The target is a HIT domain-containing protein from Chloroflexota.

Target sequence: MFEHLNSILPVNRLYETSLLLAFYHPKPVYPIHILIVPKKAIRDLARLADQPDLYRSELMEDVLRCVREMVFRMNLEKLGYRLIVNGGSYQEVGELHFHLVSGEHSPK

Starting minibinder sequence: SRRKEIEKEIEKILDFAYEPLSKEERKALIKIIADIVSLGSGEAFAKYLEKAAKEYGFSKEMTRDIIRIVFELLFLFSPQ

A model of the two together, with the target as the first chain:
């Protein structure tokens, strides 16, 4: 059915590798609120430890490279930033994801 | 209903699709994405997406786009 299509979104991708994708949070609670998600289904941070060593190390290297690129592009050294991964009861969506955030939290 | 609300959000996203979608393609994507979002489980999500990609012929790029859409919807419709 879809073999003739390469993509369906007009892309606003902040960062992408073969292992991860980064994009703006659809319901941001910080002035800058970026989601960084693996392209592989992983339930949470603890389950990442169960992945093969090479995959785990490459994914985390890609996360760090993504953070560095966003820090550069968005001047986050000056503004300040946090990289957050929620686990257990703090995890709001049951798929592993990281938040890269800057600015004052507005919980709405 | 929650399902109808999810489908409306998918419709909004597909209105901005990079390439025109046929009526049949649009209907199929709405069903696939809404089904995945309604599962609520990471492992079930992965299996459903893998099955759908094989069945419907999703490229790697299309699979990536569906992953993004699913995450956006999960956050929009999160009970927390």
């Amino acid at each position: 059915m879809f073999e003739h299509l390469n993509s369906i979104l007009p892309v606003n991708r902040l960062y992408e590798t073969s292992l991860l994708l980064a994009f703006y949070h659809p319901k941001p609670v910080y002035p800058i609120h970026i989601l960084i998600v693996p392209k592989k289904a992983i339930r949470d941070l603890a389950r990442l430890a169960d992945q093969p060593d090479l995959y785990r190390s490459e994914l985390m290297e890609d996360v760090l490279r993504c953070v560095r690129e966003m820090v550069f592009r968005m001047n986050l050294e000056k503004l300040g930033y946090r990289l957050i991964v929620n686990g257990g009861s703090y995890q709001e969506v049951g798929e592993l994801h990281f938040h890269l955030v800057s600015g004052e939290h507005s919980p709405k | 209903s929650r399902r109808k609300e999810i489908e409306k959000e998918i419709e909004k996203i597909l209105d901005f699709a990079y390439e025109p979608l046929s009526k049949e393609e649009r209907k199929a994507l709405i069903k696939i994405i809404a089904d995945i979002v309604s599962l609520g489980s990471g492992e079930a999500f992965a299996k459903y997406l893998e099955k759908a990609a094989k069945e419907y012929g999703f490229s790697k790029e299309m699979t990536r786009d569906i992953i993004r859409i699913v995450f956006e919807l999960l956050f929009l419709f999160s009970p927390q």

Every structure and outcome here comes from computer prediction, not measurement.

Round 1 makes the mutation R68Q in the binder's fourth helix, and predicted binding far surpasses that of the starting design. The arginine lies against the target's Leu9, Leu21 and Phe23 and hydrogen bonds to the backbone of Asn12. Glutamine keeps that bond while resting on Val11 and Phe23, and the binder gains contacts with target Ile8 and Pro10. A shorter, neutral side chain probably fits better on this greasy patch near the target's positive Arg13. R68Q is carried forward.

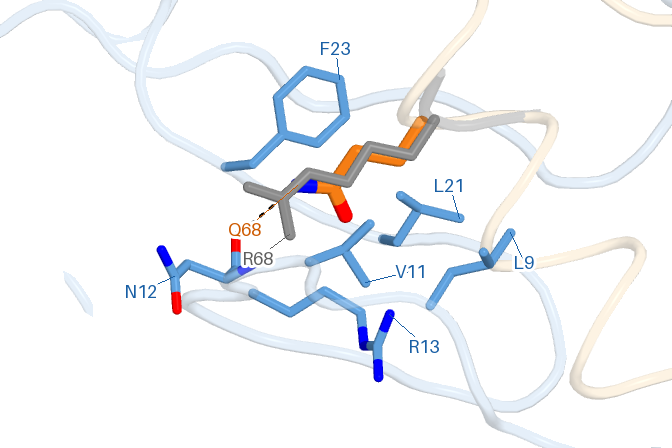
R68Q beside target Val11, Asn12, Arg13 and Phe23, with the old side chain in gray, the new one in orange and target residues in blue. Here and below, any dashes link polar atoms that lie close in one sampled model; some don't hold up in repeat predictions, and the text doesn't count them.

Round 2 tries F75Q, further along the same helix, and predicted binding comes out far weaker than for the best design so far. The binder's Phe75 nestles among target His25, Pro26, Leu35, Glu92, Val93 and His97. With glutamine, the binder cannot be placed reliably, so there are no new contacts to compare. The likely lesson is that a polar amide cannot replace a large hydrophobic ring in this pocket. Phe75 stays.

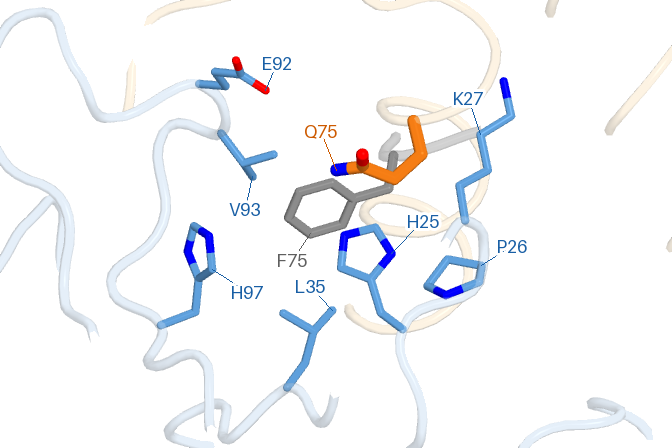
F75Q among target His25, Pro26, Leu35, Val93 and His97.

Round 3 tests F75I, which on its own appears to disfavor binding in the prediction. Isoleucine still touches the target's His25, Pro26 and Leu35, but no longer reaches Glu92, Val93 or His97. Being hydrophobic may be why it costs less than glutamine, yet it seems too small to span the pocket. The mutation is dropped.

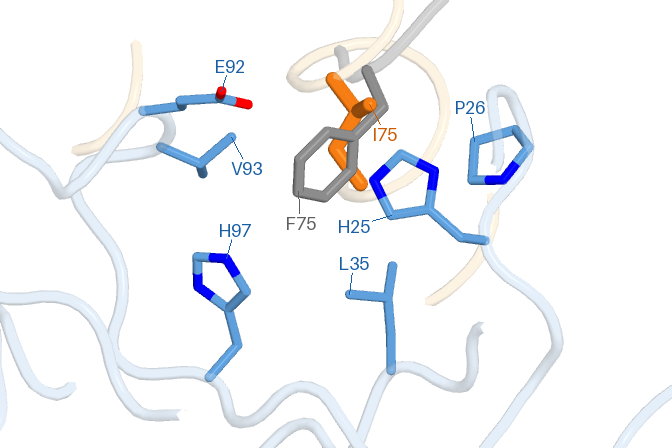
F75I with target His25, Pro26, Leu35, Glu92, Val93 and His97.

Round 4 changes the binder's last residue with Q80N, and the change is predicted to enhance affinity. Glutamine only grazes target Lys27, whereas asparagine settles against Glu92 and uses its backbone to hydrogen bond with Glu92 and His97. The backbone of binder Pro79 also bonds to target His25. Since these are main-chain bonds, the benefit may come from how the tail lies in this design more than from the asparagine's amide. Q80N is kept.

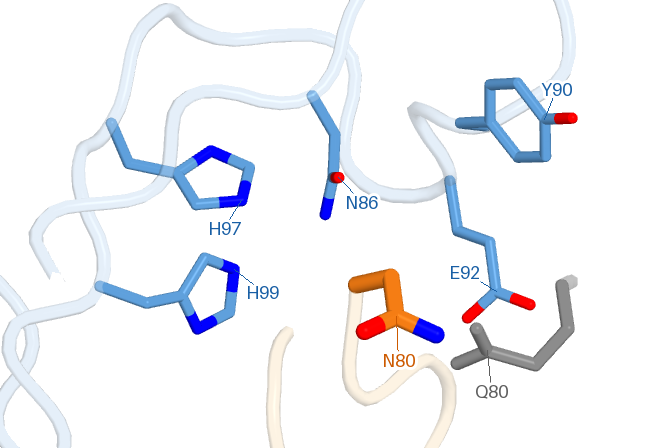
Q80N near target Tyr90, Glu92 and His97, with the old binder laid onto the new pose.

Round 5 combines Y18E, S41D and F71L, and modelled binding trails that of the best design so far. At binder loop position 18, glutamate keeps the backbone bond to target Ile8 but gives up tyrosine's contacts with Leu9 and Pro10. The binder's new Asp41, also in a loop, puts a negative charge near target Glu95. In helix 4, Leu71 holds on to target Val37 and trades Glu95 for Phe23. Lost packing and charge repulsion are both plausible costs, but they cannot be separated here, and the set is discarded.

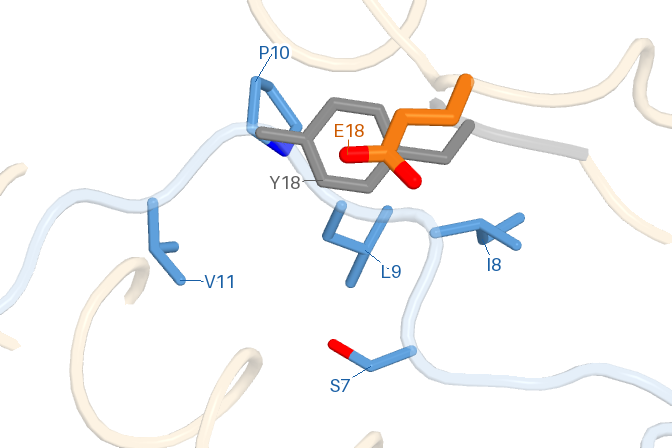
Y18E alongside target Ile8, Leu9 and Pro10.

Round 6 puts E24Y into helix 2, and computed binding comes out weaker than for the best design so far. Both side chains merely brush the target's Met1, so the contacts do not explain the loss. The binder keeps Glu24.

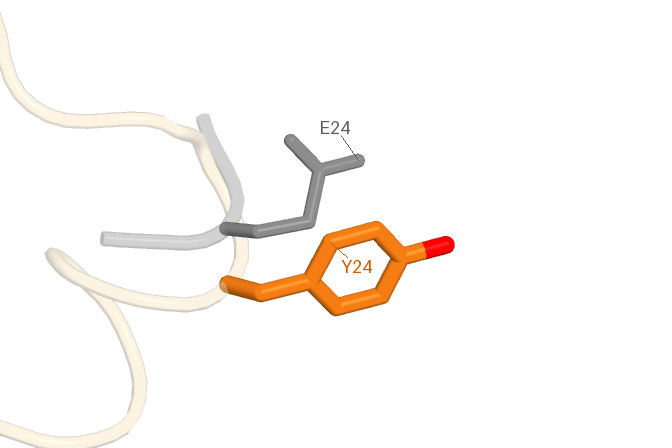
E24Y, with no target residue close enough to be drawn.

Round 7 brings S59Y to the loop before helix 4. Taken alone, it is predicted to disfavor binding strongly. Serine hydrogen bonds to target Asn6, while tyrosine instead leans on Glu3 and bonds to its backbone. Far away, the binder's tail loses backbone bonds to target His25 and Glu92, which suggests that the bulky ring shifts how the whole binder sits. Serine remains.

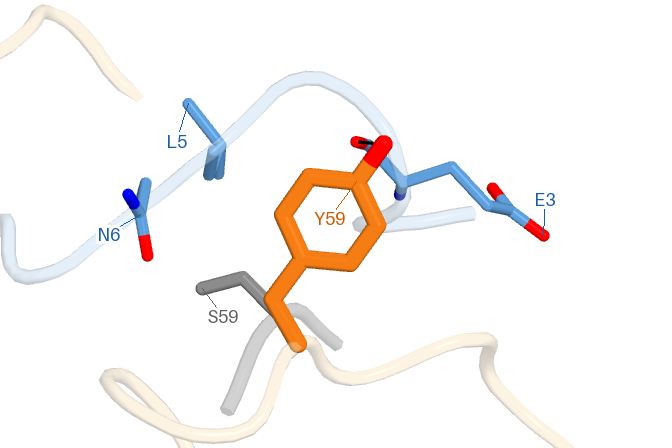
S59Y with target Glu3, Leu5 and Asn6.

Round 8 introduces F45R in helix 3, which is modelled as an affinity-enhancing change. In the best design so far, the phenylalanine has no consistent contact with the target. Arginine lies against target Glu95 and forms a salt bridge with it. The binder's tail also rearranges, gaining backbone bonds to target Lys27 and losing others to His25 and Glu92. Pairing opposite charges is the likeliest source of the gain, and F45R joins R68Q and Q80N.

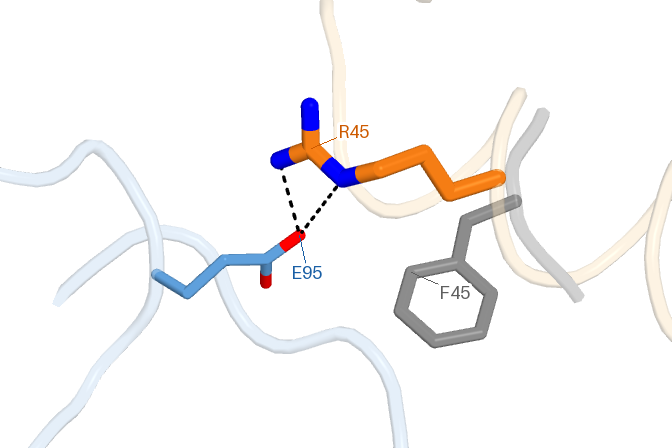
F45R and target Glu95.

Round 9 makes Y56F, Q68R and E72F together, and predicted binding falls far behind that of the best design so far. In helix 3, Phe56 preserves tyrosine's contacts with target Met1 and Phe2. In helix 4, Phe72 touches target Pro26 where glutamate touched Phe23. The restored Arg68 forms a salt bridge with target Glu16, but sits near the like-charged Arg13 and lacks glutamine's contacts with Val11, Asn12 and Phe23. Round 1 makes this arginine a suspect, though the other mutations may contribute. None is kept.

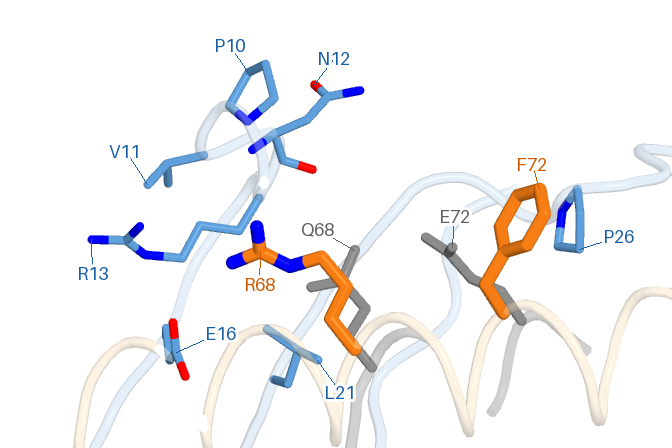
Q68R and E72F with target Val11, Asn12, Arg13, Glu16 and Pro26.

Round 10 tries E25N in helix 2, and expected binding comes out about equal to the best design so far. Glutamate touches the target's Met1 and Phe2, and asparagine retains only Phe2. Neither the negative charge nor the extra reach seems to matter much here. The design continues with Glu25.

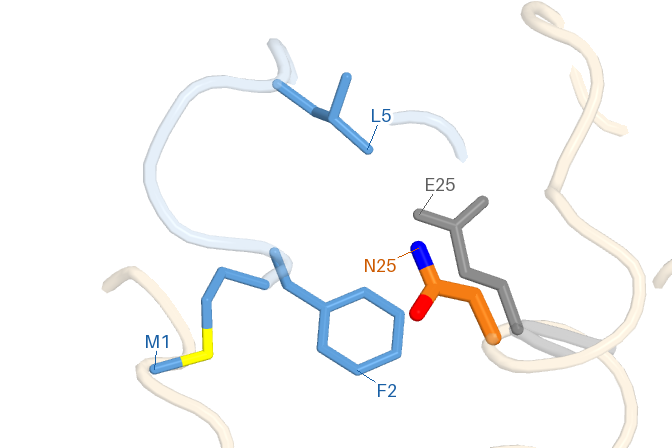
E25N near target Met1, Phe2 and Leu5.

Round 11 groups G42N in helix 3 with E61L and E72I in helix 4. Together they are predicted to disfavor binding heavily. Asn42 touches and hydrogen bonds to target Glu95, replacing glycine's backbone bond. Leu61 meets target Asn6, and Ile72 adds target Pro26 to the existing Phe23 contact. Elsewhere, however, the binder loses packing against target Pro10 and Val11. Loosening that hydrophobic stretch may outweigh the local gains, although no single mutation can be blamed. All three are set aside.

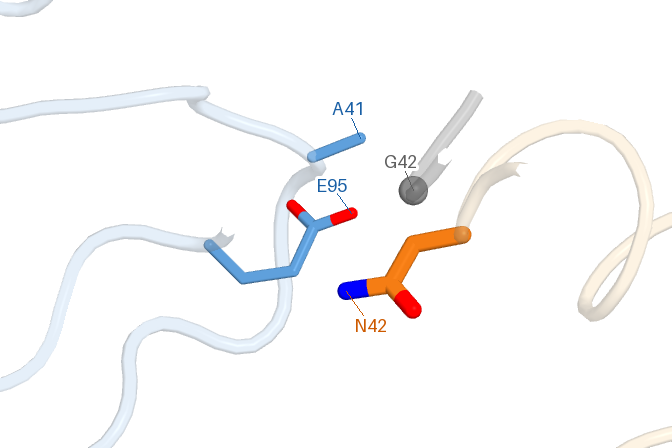
G42N with target Ala41 and Glu95.

Round 12 applies A46Q, I67L and P79I, a combination computed to enhance affinity. In helix 3, alanine hardly reaches target Ala41, while Gln46 rests on it and hydrogen bonds to its backbone. In helix 4, Leu67 keeps isoleucine's contact with target Leu21 and adds Lys39. In the tail, Ile79 makes a backbone bond with target Gly94 where proline had no lasting contact, perhaps because replacing proline frees the backbone and supplies an amide hydrogen. Any of these could help, and all three are carried forward.

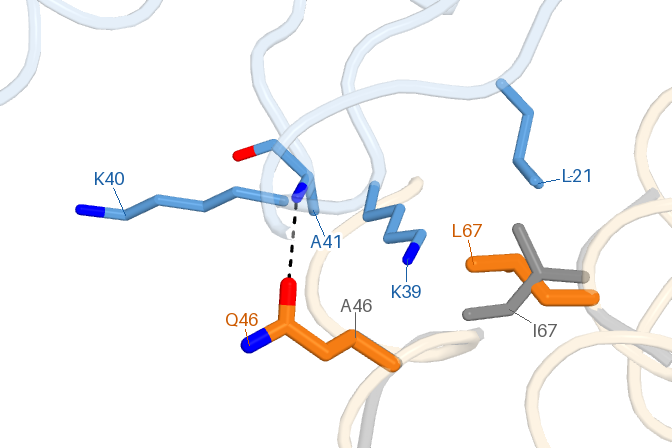
I67L and A46Q with target Leu21, Lys39, Lys40 and Ala41.

Round 13 tests E25A, R64E and L67K, and predicted binding lags behind that of the best design so far. Ala25 still touches target Phe2. In helix 4, Arg64 has a salt bridge with target Glu16; glutamate finds one with Lys39 instead, but brings a like charge close to Glu16. Lys67 loses leucine's packing on target Leu21 and scarcely meets Lys39. The charge mismatch and lost hydrophobic contact could each be responsible. The set is not adopted.

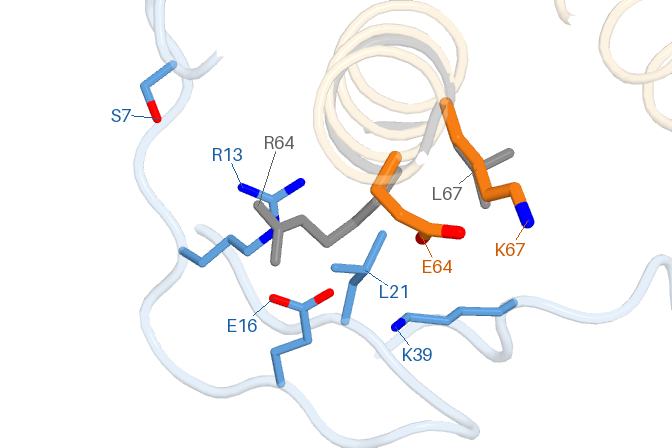
R64E and L67K with target Arg13, Glu16, Leu21 and Lys39.

Round 14 makes F75D, and modelled binding comes out much weaker than for the best design so far. The ring at this stage contacts target Phe23, Pro26, Leu35, Val37, Val93 and His97, of which aspartate keeps only Val93. A short, charged side chain is costly to bury and probably leaves much of the pocket empty, in line with the glutamine and isoleucine results. The binder retains Phe75.

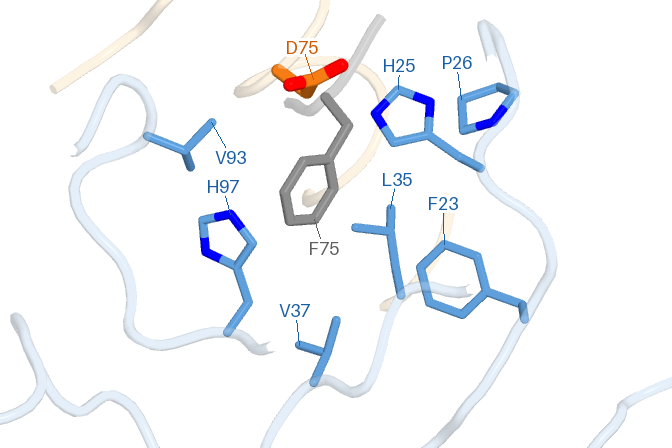
F75D among target Phe23, Pro26, Leu35, Val37, Val93 and His97.

Round 15 places G57I in the loop after helix 3, and by itself it appears neutral for predicted binding. The backbone bond to target Glu3 survives, and isoleucine adds some packing on that residue, while the binder loses contacts elsewhere with target Met1 and Ile8. These small changes may simply cancel. Glycine stays.

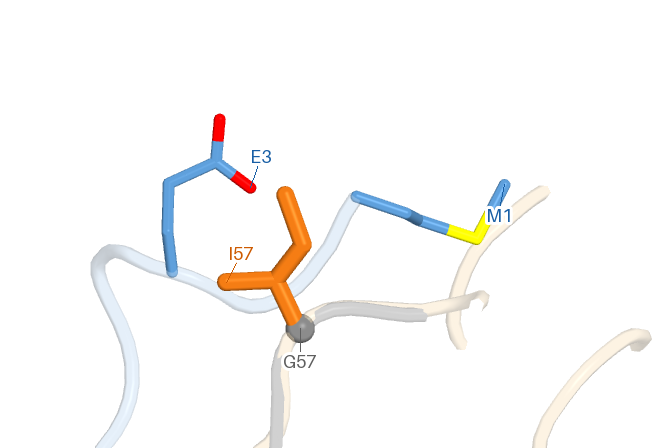
G57I beside target Met1 and Glu3.

Round 16 reverses an earlier mutation with N80Q, a change predicted to be affinity-neutral. By now the binder's Asn80 hydrogen bonds to target Arg43 and the backbone of Gln91, and rests on Glu92. Glutamine also engages Arg43 and Glu92, and makes a backbone bond with Gly94. Asparagine's advantage in round 4 therefore seems to depend on its surroundings, which have since changed, including at neighboring position 79. Asn80 is left in place.

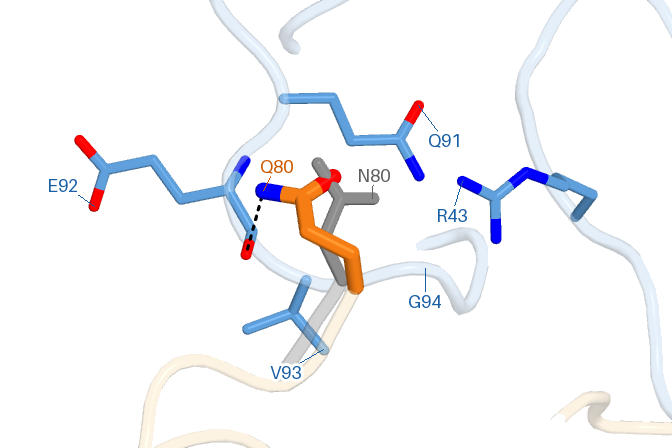
N80Q with target Arg43, Gln91, Glu92 and Gly94.

Round 17 tries F71N in helix 4, and computed binding falls short of the best design so far. The phenylalanine spreads across target Leu21, Phe23, Val37 and Glu95, whereas asparagine touches only Phe23. A small polar group is probably poor cover for the hydrophobic face of these target strands. The mutation is dropped.

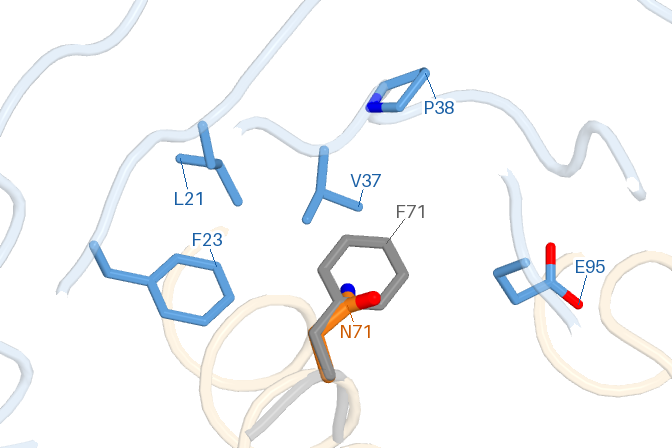
F71N with target Leu21, Phe23, Val37 and Glu95.

Round 18 puts S78K in the binder's tail, and predicted binding comes out roughly level with the best design so far. Serine only skims target Glu92 and Val93, while lysine forms a salt bridge with Glu92. A charge pair between loops may barely repay the cost of ordering a long side chain and shedding its water. The mutation is not carried forward.

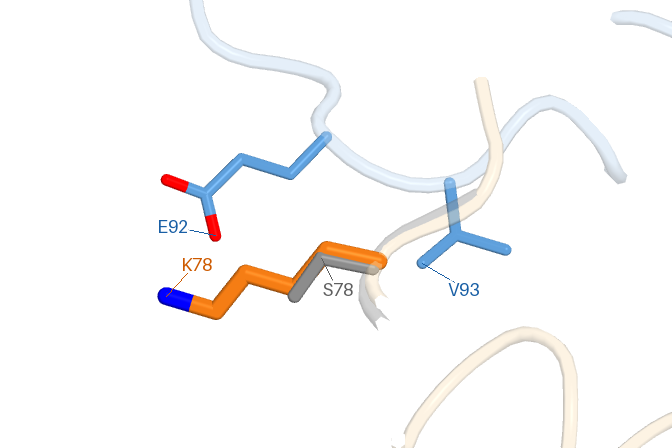
S78K near target Glu92 and Val93.

The best design overall is the one from round 12. It carries F45R, A46Q, I67L, R68Q, P79I and Q80N, and is predicted to bind far better than the starting design.

Final sequence: SRRKEIEKEIEKILDFAYEPLSKEERKALIKIIADIVSLGSGEARQKYLEKAAKEYGFSKEMTRDILQIVFELLFLFSIN

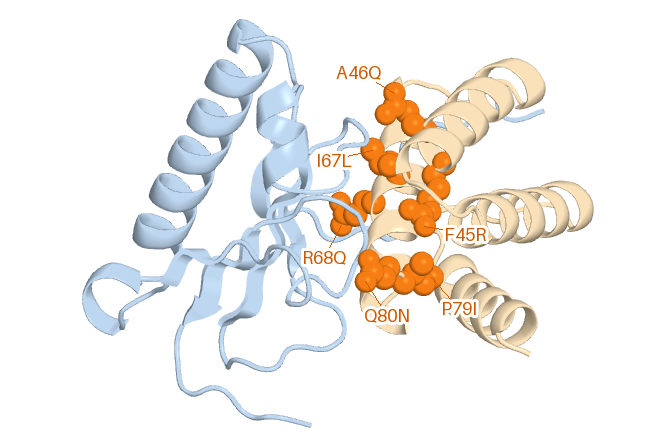
The final complex, with the target in pale blue, the binder in pale orange and side chains that differ from the start as orange spheres.

For this target, the predictions favor a binder whose fourth helix covers the hydrophobic strand residues Leu21, Phe23, Leu35 and Val37. Large aromatic side chains do best at binder positions 71 and 75, and neutral glutamine does much better than arginine at 68. Binder Arg45 is favored opposite target Glu95. The best design also pairs its Arg64 with target Glu16, lays Tyr18 along target Ile8 to Pro10, and includes Gln46, Leu67 and Ile79, though these positions were only tested in groups.

The predictions argue against smaller or polar residues at binder positions 71 and 75, a bulky ring in place of Ser59 and, for unclear reasons, tyrosine at 24. More tentatively, they discourage acidic side chains next to target Glu16 or Glu95, and changes that loosen the grip on target Ile8 to Val11. Binder positions 25, 57, 78 and, in the final design, 80 tolerate the single substitutions tried, so an extra contact there need not mean stronger predicted binding.